The target is an S24/S26 family peptidase from Bacillales, and the sequence shown may be only one domain of it.

Target: MLFDQETILFLKVAIEKDGFLDLPAHGNSMFPLIKRGDVCRFVPCSPGSLMKGDIILFHNDHGQLIAHRFIEVEANNDVRHYLFKGDTNLGYDQPVTADQLIGRLTFIKKNQQEISTDDSTPQLWGKLLLALPILSGALRKYLIWKSHYTYLWSTLWRKLNSL

Starting binder, a 78-residue minibinder: MSKLEKLLELIEEVLVSNGFALNSEVILFFFLLVKKEAKERGKGVEDFTKEELKEVMAKYKDDLEEFVKELEEEEEEQ

Folding the sequences together gives this model.
């Protein structure tokens, strides 16, 4: 979903004033920790407080809101760039600057159950993904296979029922 | 207090007075409706008064209620 600059500013004001921002997940880039339809709670964050493995809400230069895993800061001369990656993505996102950061993920609401990012399982999972980049590729292949297989099965079922 | 911060306060007041919970998604959806009305009226969103926000609420209350129903249905679908 693409937001214009005014709407992004409104969201930044809302997270600062209310102390949190709850947004639904729309993609699979953070599968399986975050699944489509999960509600994610973000809190204000400062650029200097980010720790490797934190999941950060930011906007890119195209107005997309993205919540991906923080990797590192690249300081080239006087400009700091923040590097992020989706858990199922093969590559890094376009680097962003501090003014593009919106909030840090603290809770994931899953069907009336909440998972804190401070829990041991999400923490261990984040460390594994950072240590084993091949795991992102495996998750990506699984999602592609699952999507393709589900499509074929539903098509076959429709054709069988038409007989 | 910034103009957008004041607008957020007014939006929250209008939402609560009309029986809506202050979910971030509902606040954002109503803000986008205000943006739509601002464009049609040729004015900035930050220039809306509380009375103008009440007009937007009255115009789109059914759409907001339907949006809330859709949010509740998505939570049930897992």
């Amino acid at each position: 979903m693409l937001f214009d600059q005014e709407t992004i500013l409104f969201l930044k004001v809302a997270i600062e004033k209310d102390g949190f921002l709850d947004l639904p997940a729309h993609g699979n880039s953070m599968f399986p920790l975050i699944k489509r339809g999960d509600v994610c709670r973000f809190v204000p964050c400062s650029p200097g407080s980010l720790m490797k493995g934190d999941i950060i809400l930011f906007h890119n230069d195209h107005g997309q809101l993205i919540a991906h895993r923080f990797i590192e800061v690249e300081a080239n001369n006087d400009v700091r760039h923040y590097l992020f990656k989706g858990d199922t993505n093969l590559g890094y996102d376009q680097p962003v600057t501090a003014d593009q950061l919106i909030g840090r993920l603290t809770f994931i609401k899953k069907n009336q159950q909440e998972i804190s990012t401070d829990d041991s399982t999400p923490q261990l999972w984040g460390k594994l993904l950072l240590a084993l980049p091949i795991l992102s590729g495996a998750l990506r292949k699984y999602l592609i296979w699952k999507s393709h297989y589900t499509y074929l099965w539903s098509t076959l079922w429709r054709k069988l029922n038409s007989l | 207090m910034s103009k957008l911060e004041k607008l957020l306060e007014l939006i929250e007041e209008v939402l609560v007075s009309n029986g809506f919970a202050l979910n971030s998604e509902v606040i954002l959806f109503f803000f986008l409706l205000v943006k739509k009305e601002a464009k049609e009226r040729g004015k900035g969103v930050e220039d809306f008064t509380k009375e103008e926000l009440k007009e937007v609420m009255a115009k789109y209350k059914d759409d907001l209620e339907e949006f809330v129903k859709e949010l509740e249905e998505e939570e049930e679908e897992q």

Every structure and every binding outcome described here was computed by a structure prediction model; nothing was measured in the lab.

## F to Q at position 31

With F to Q at position 31, the predicted affinity of the binder for the target fell sharply. Position 31 is on the binder's second helix, and in the parent, which at this point was the starting design, F31 packed against the target's T7 and F10. The model could not place the mutant dependably, so there are no new contacts to read. A likely reason for the loss is polarity: glutamine gives up an aromatic, water-shunning ring that had another ring, the target's F10, for company. The parent stayed as it was.

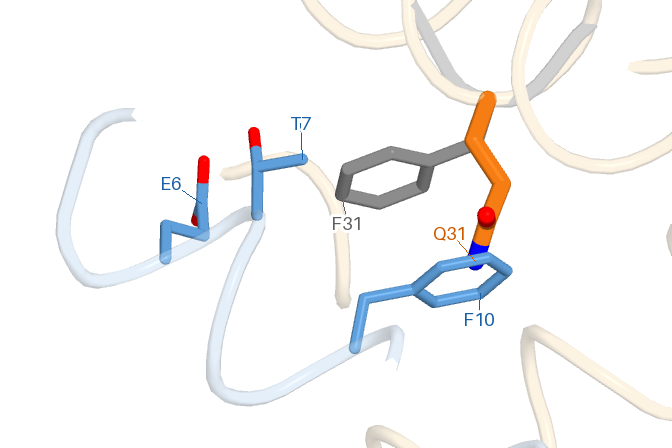
Close-up of F to Q at position 31, laid onto the earlier design's pose, with the old side chain in gray, the new one in orange and the target's E6, T7 and F10 in blue. The close-ups each come from a single predicted structure, whose polar contacts are dashed; the description keeps to bonds found in a majority of the models.

## L to I at position 64, with E to K at position 65

This double mutant was built from the same parent, and it was predicted to be the stronger binder. Both positions are on the third helix, and neither side chain had a steady contact with the target before or after the change. What did change was elsewhere: the binder's F29, on the second helix, now packed on the target's L156, K159 and L160. The contacts don't explain how two residues away from the interface would bring that about, and the two mutations were not separated, so neither can take the credit. Both were carried forward into the new parent.

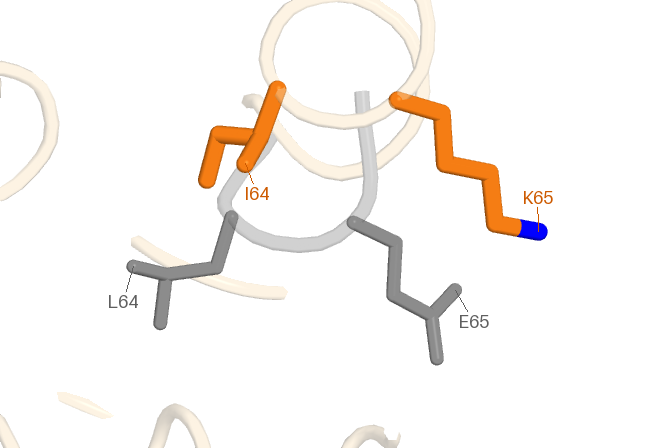
Close-up of L to I at position 64 and E to K at position 65, with no target residue close enough to be drawn.

## S to D at position 24

The predicted effect of S to D at position 24 was a large reduction in binding. In the parent, S24 sat on the second helix, packed on the target's L21 and D22, and its side chain hydrogen-bonded to the backbone of D22. The model found no reliable placement for the mutant. One plausible reason is charge: aspartate puts a negative group where the target already has one, at D22. The parent was kept.

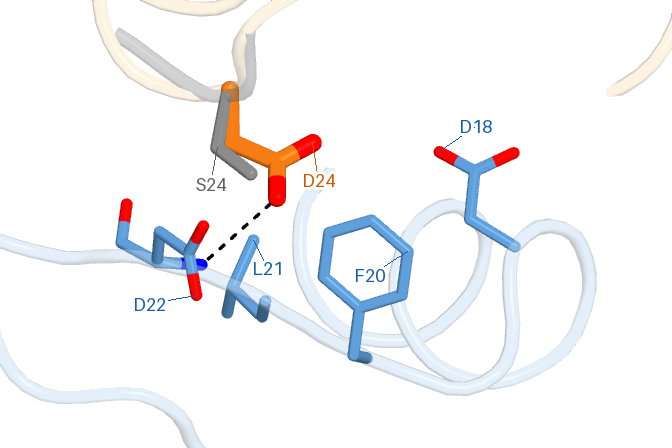
Close-up of S to D at position 24, with the target's D18, F20, L21 and D22.

## I to L at position 11, with E to K at position 74

Relative to the parent, this double mutant's predicted affinity was neither raised nor lowered to any real degree. On the first helix, I11 packed on the target's F10, and L11 did the same, a swap between two greasy side chains of equal size. On the third helix, E74 had hydrogen-bonded to T155 and formed a salt bridge with R158. K74 lost both and came only marginally near N111. Either those polar contacts counted for little in the prediction, or something else made up for them; the pair can't tell us which. Neither mutation was carried forward.

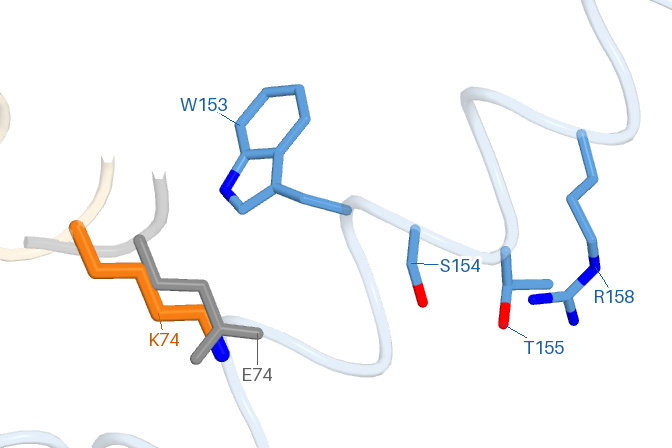
Close-up of E to K at position 74, with the target's W153, S154, T155 and R158.

## F to Y at position 29

With F to Y at position 29, the predicted affinity of the binder for the target rose. In the parent, F29 packed on the target's L156, K159 and L160. Y29 kept K159 and picked up L163 instead of the other two. Nearby, E25 gained packing on L156, L32 on L163 and E74 on S154, while D63 and E66 lost contacts, including a salt bridge between E66 and the target's K159. Tyrosine keeps the aromatic ring and adds a polar group, which may suit a patch that mixes leucines with a lysine. The mutation joined the parent.

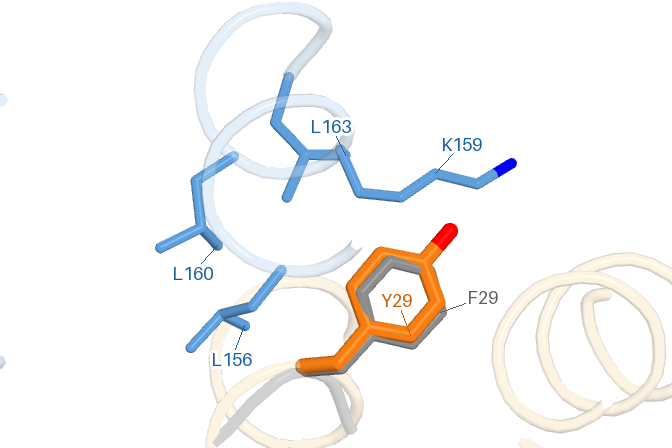
Close-up of F to Y at position 29, with the target's L156, K159, L160 and L163.

## F to W at position 31

This mutant returned to position 31, and against the new parent it was predicted to be the weaker binder. On paper the contacts looked richer: W31 still packed on the target's T7 and F10, added E6, and formed a hydrogen bond to T7. The contact list therefore doesn't account for the drop. Size may, since tryptophan is bulkier than phenylalanine and the space here may not welcome the extra volume. F31 stayed.

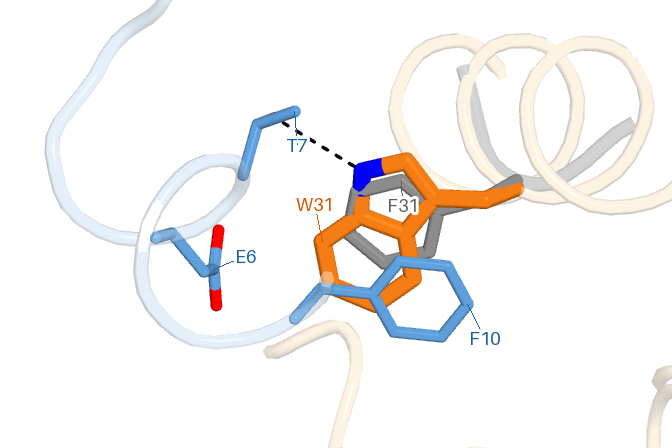
Close-up of F to W at position 31, with the target's E6, T7 and F10.

## E to M at position 12, with F to Y at position 31

The predicted effect of this pair on binding was a large reduction. E12, on the first helix, had a salt bridge with the target's K17, though it also sat near the like-charged D18. M12 kept only a marginal approach to D18, while the neighboring E9 took up a salt bridge with K17. Y31 packed on T7 and F10 just as F31 had. Further off, E25 lost its packing on P24 and came close to D22, another like charge, and E70 lost a salt bridge with R158. With two mutations at once, the blame can't be divided. The parent was unchanged.

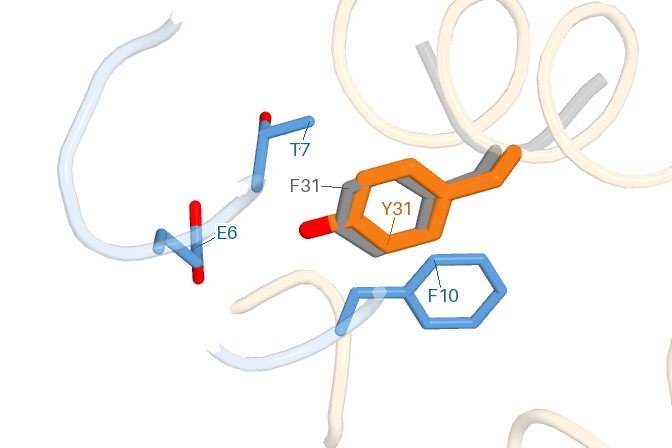
Close-up of F to Y at position 31, with the target's E6, T7 and F10.

## E to A at position 74, with E to L at position 75

Consider two changes near the end of the third helix. Relative to the parent, the predicted affinity was lowered, and by a wide margin. E74 had packed on the target's S154 and T155 and hydrogen-bonded to T155; A74 kept only some packing on W153. Position 75 went from no steady contact to packing on V39 and W153. E25, Y29 and F67 each lost a contact. Losing E74's hydrogen bonds could be part of it, but the earlier E to K mutant also lost its hydrogen bond to T155 without a predicted penalty, so the cause remains open. Both mutations were dropped.

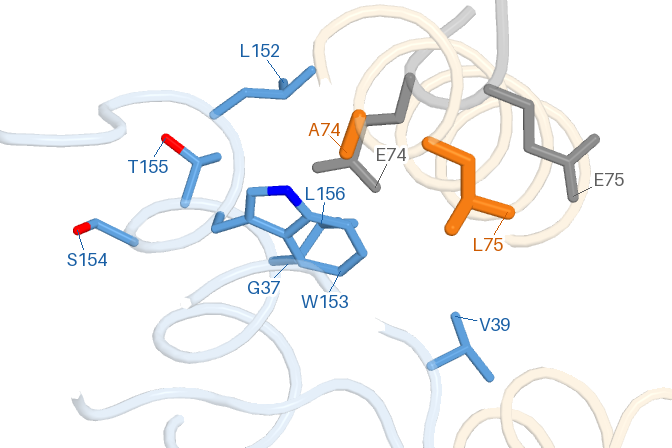
Close-up of E to A at position 74 and E to L at position 75, with the target's G37, V39, L152, W153, S154, T155 and L156.

## K to E at position 35

With K to E at position 35, the predicted affinity fell steeply. K35, on the second helix, formed salt bridges with the target's D4 and E6. The model gave the mutant no trustworthy placement, but the chemistry is easy to follow: glutamate swaps a positive charge for a negative one beside two acidic residues, so attraction probably became repulsion. K35 was retained.

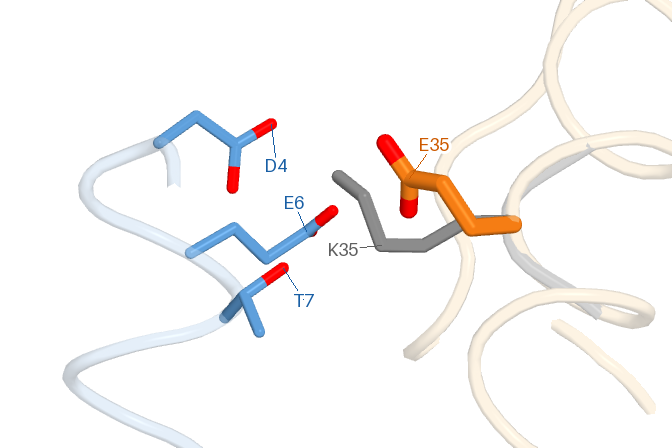
Close-up of K to E at position 35, laid onto the earlier design's pose, with the target's D4, E6 and T7.

## E to M at position 70

Built from the same parent, this mutant was predicted to be the weaker binder. E70, on the third helix, packed on the target's T155 and formed a salt bridge with R158. M70 packed on K159 instead. Some contacts appeared around it, such as L28 on L160 and L33 on L163, while F67 and L71 both lost T155. Methionine carries no charge, so it can't replace the attraction to R158, which may explain the drop. The parent kept E70.

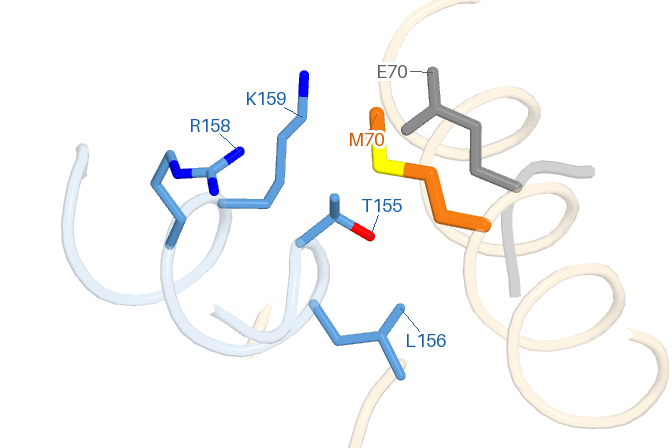
Close-up of E to M at position 70, with the target's T155, L156, R158 and K159.

## S to R at position 24, with E to D at position 66

The predicted effect of this pair was another large reduction. S24 still held its place against the target's L21 and D22, with the hydrogen bond to D22's backbone, while E66 had only a glancing approach to K159. Neither new side chain could be placed with any assurance. Arginine has the opposite charge to aspartate, yet both mutants at position 24 fared badly, so repulsion from D22 can't be the whole story. Both replace a small, neutral side chain with a larger, charged one, though here the change at 66 may also have contributed. Neither mutation was kept.

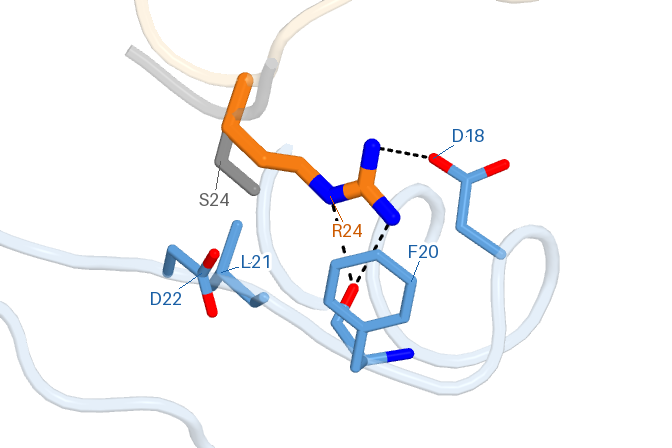
Close-up of S to R at position 24, with the target's D18, F20, L21 and D22.

## E to M at position 25, with L to V at position 71

Relative to the parent, this double mutant's predicted affinity was essentially unmoved. On the second helix, E25 packed on the target's P24 and L156; M25 kept P24 and reached V39. On the third helix, L71 had packed on T155, and the shorter V71 had no steady contact. Y29 lost K159, and L32 lost L160 and L163. A gain at one position could be hiding a loss at the other, but the pair alone can't show it. The parent remained.

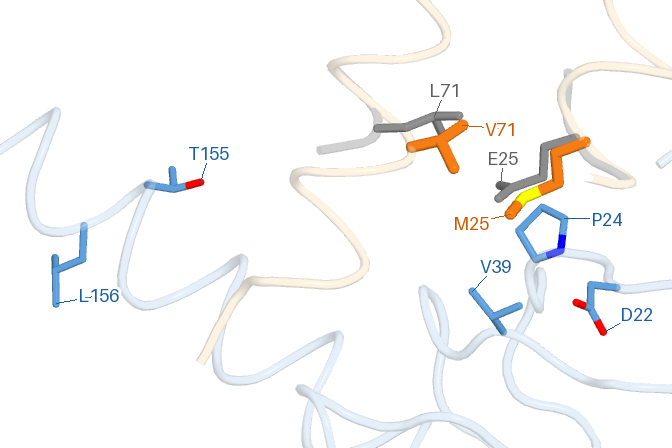
Close-up of E to M at position 25 and L to V at position 71, with the target's D22, P24, V39, T155 and L156.

## L to I at position 71

With L to I at position 71, the predicted affinity stayed about where it was. Like V71, I71 lost the packing on the target's T155. Y29, L32 and F67 each lost a contact too, while Q78, at the binder's tail, gained packing on G37. Since the prediction hardly moved, the contact between L71 and T155 probably matters little. L71 stayed in the parent.

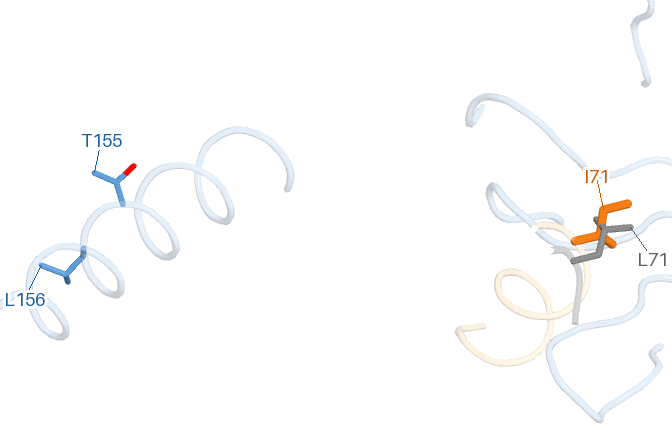
Close-up of L to I at position 71, with the target's T155 and L156.

## F to Y at position 31

Here the tyrosine at position 31 was tried by itself, and it was predicted to be a weaker binder than the parent. Y31 packed on the target's T7 and F10, exactly as F31 did, so its own contacts don't show the problem. The added polar group may sit poorly in a greasy spot. Around it, E25 drew close to D22 and lost L156, and Y29 lost K159. The drop was smaller than when E to M at position 12 came along, which hints that the change at 12 did harm of its own. F31 was kept.

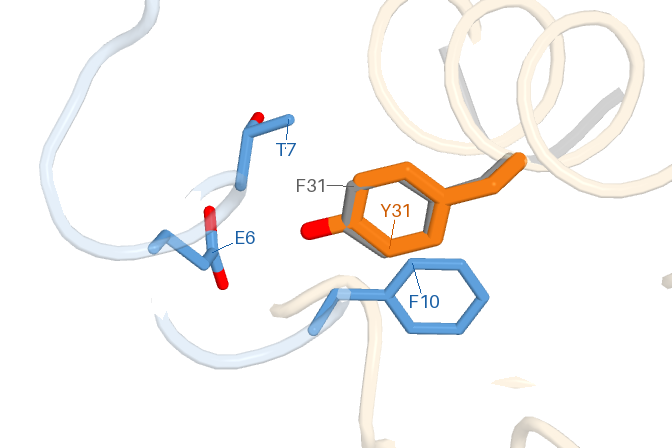
Close-up of F to Y at position 31, with the target's E6, T7 and F10.

## E to G at position 70

The predicted effect of E to G at position 70 was a reduction. Glycine has no side chain to speak of, so the packing on the target's T155 and the salt bridge with R158 both went, and nothing replaced them. E25, Y29 and L32 lost contacts as well. As with methionine at this position, the missing negative charge near R158 is a reasonable suspect. The parent stayed the same.

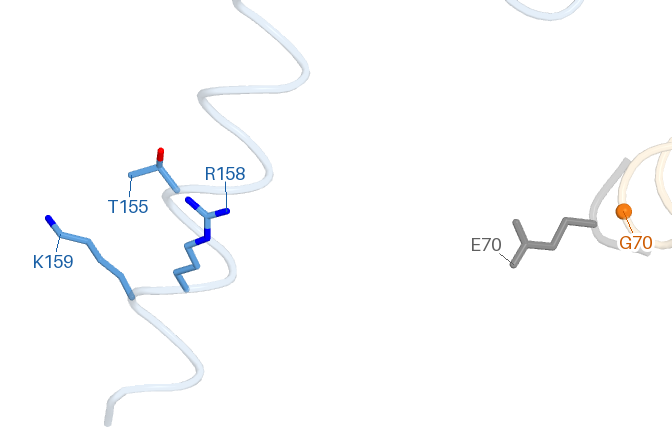
Close-up of E to G at position 70, with the target's T155, R158 and K159.

## E to M at position 25

This time the change at position 25 stood alone, and relative to the parent its predicted affinity was raised. M25 kept its packing on the target's P24 and let go of L156. Q78 gained packing on G37, but F67 lost T155, and E70 lost both T155 and its salt bridge with R158. An uncharged, greasy side chain probably suits a proline better than glutamate does. The result also tempers the reading of E70, since this mutant was favored without that salt bridge. The mutation entered the parent.

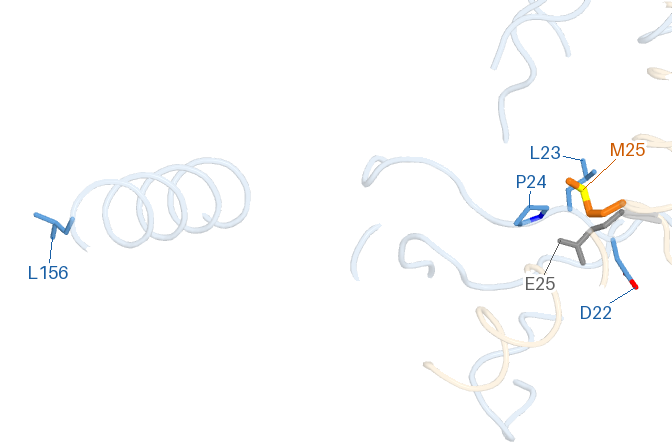
Close-up of E to M at position 25, with the target's D22, L23, P24 and L156.

## L to M at position 4, with E to L at position 76

Built from the updated parent, this double mutant was predicted to be neither stronger nor weaker in any meaningful way. L4, on the first helix, packed on the target's L9 and V13, and M4 kept both and added F10. E76 had only grazed N111, and L76 had no steady contact. Swapping one flexible, greasy side chain for another at position 4 seems to be tolerated. Neither mutation was adopted.

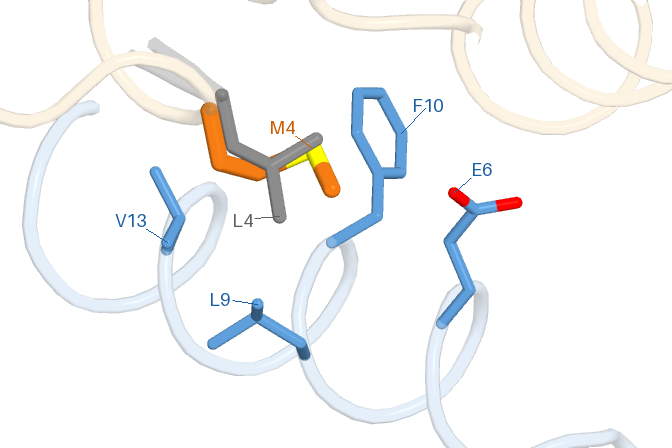
Close-up of L to M at position 4, with the target's E6, L9, F10 and V13.

## The final design

The overall best was the parent as it now stood: the starting design plus L to I at 64, E to K at 65, F to Y at 29 and E to M at 25. It was predicted to bind far better than the start.

Final binder: MSKLEKLLELIEEVLVSNGFALNSMVILYFFLLVKKEAKERGKGVEDFTKEELKEVMAKYKDDIKEFVKELEEEEEEQ

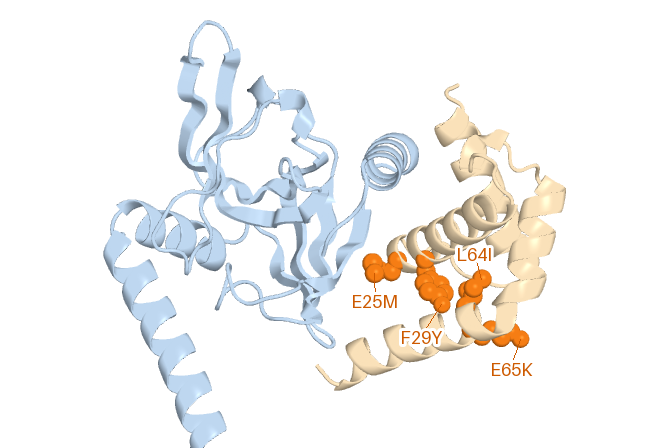
The whole final complex, with the target in pale blue, the binder in pale orange and the side chains that differ from the start as orange spheres.

## What this target wants from a binder

The predictions favor a greasy first helix, with L4, L8 and I11 lying against the target's L9, F10 and V13. Leucine or methionine seemed acceptable at 4, and isoleucine or leucine at 11, though each swap was tested alongside another change.

The second helix holds the most sensitive positions. Position 31 favors phenylalanine: glutamine, tryptophan and tyrosine were all predicted to be worse against T7 and F10. Position 24 favors a small, neutral serine beside L21 and D22, and charged replacements are best avoided, with the caveat that arginine was tested with a second mutation. Position 35 needs a positive charge facing D4 and E6. Position 25 favors methionine over glutamate next to P24, and position 29 favors tyrosine over phenylalanine.

The third helix is harder to read. Its contacts with the far end of the target shifted from model to model and are missing from the final predicted interface. Glutamate at 70 was favored over methionine and glycine, but its salt bridge may not be the reason. Position 71 tolerated isoleucine, and the gain from changing 64 and 65 belongs to the pair. Above all, the predictions favor matching the character of each patch, greasy against F10 and positive against D4 and E6, over simply collecting contacts.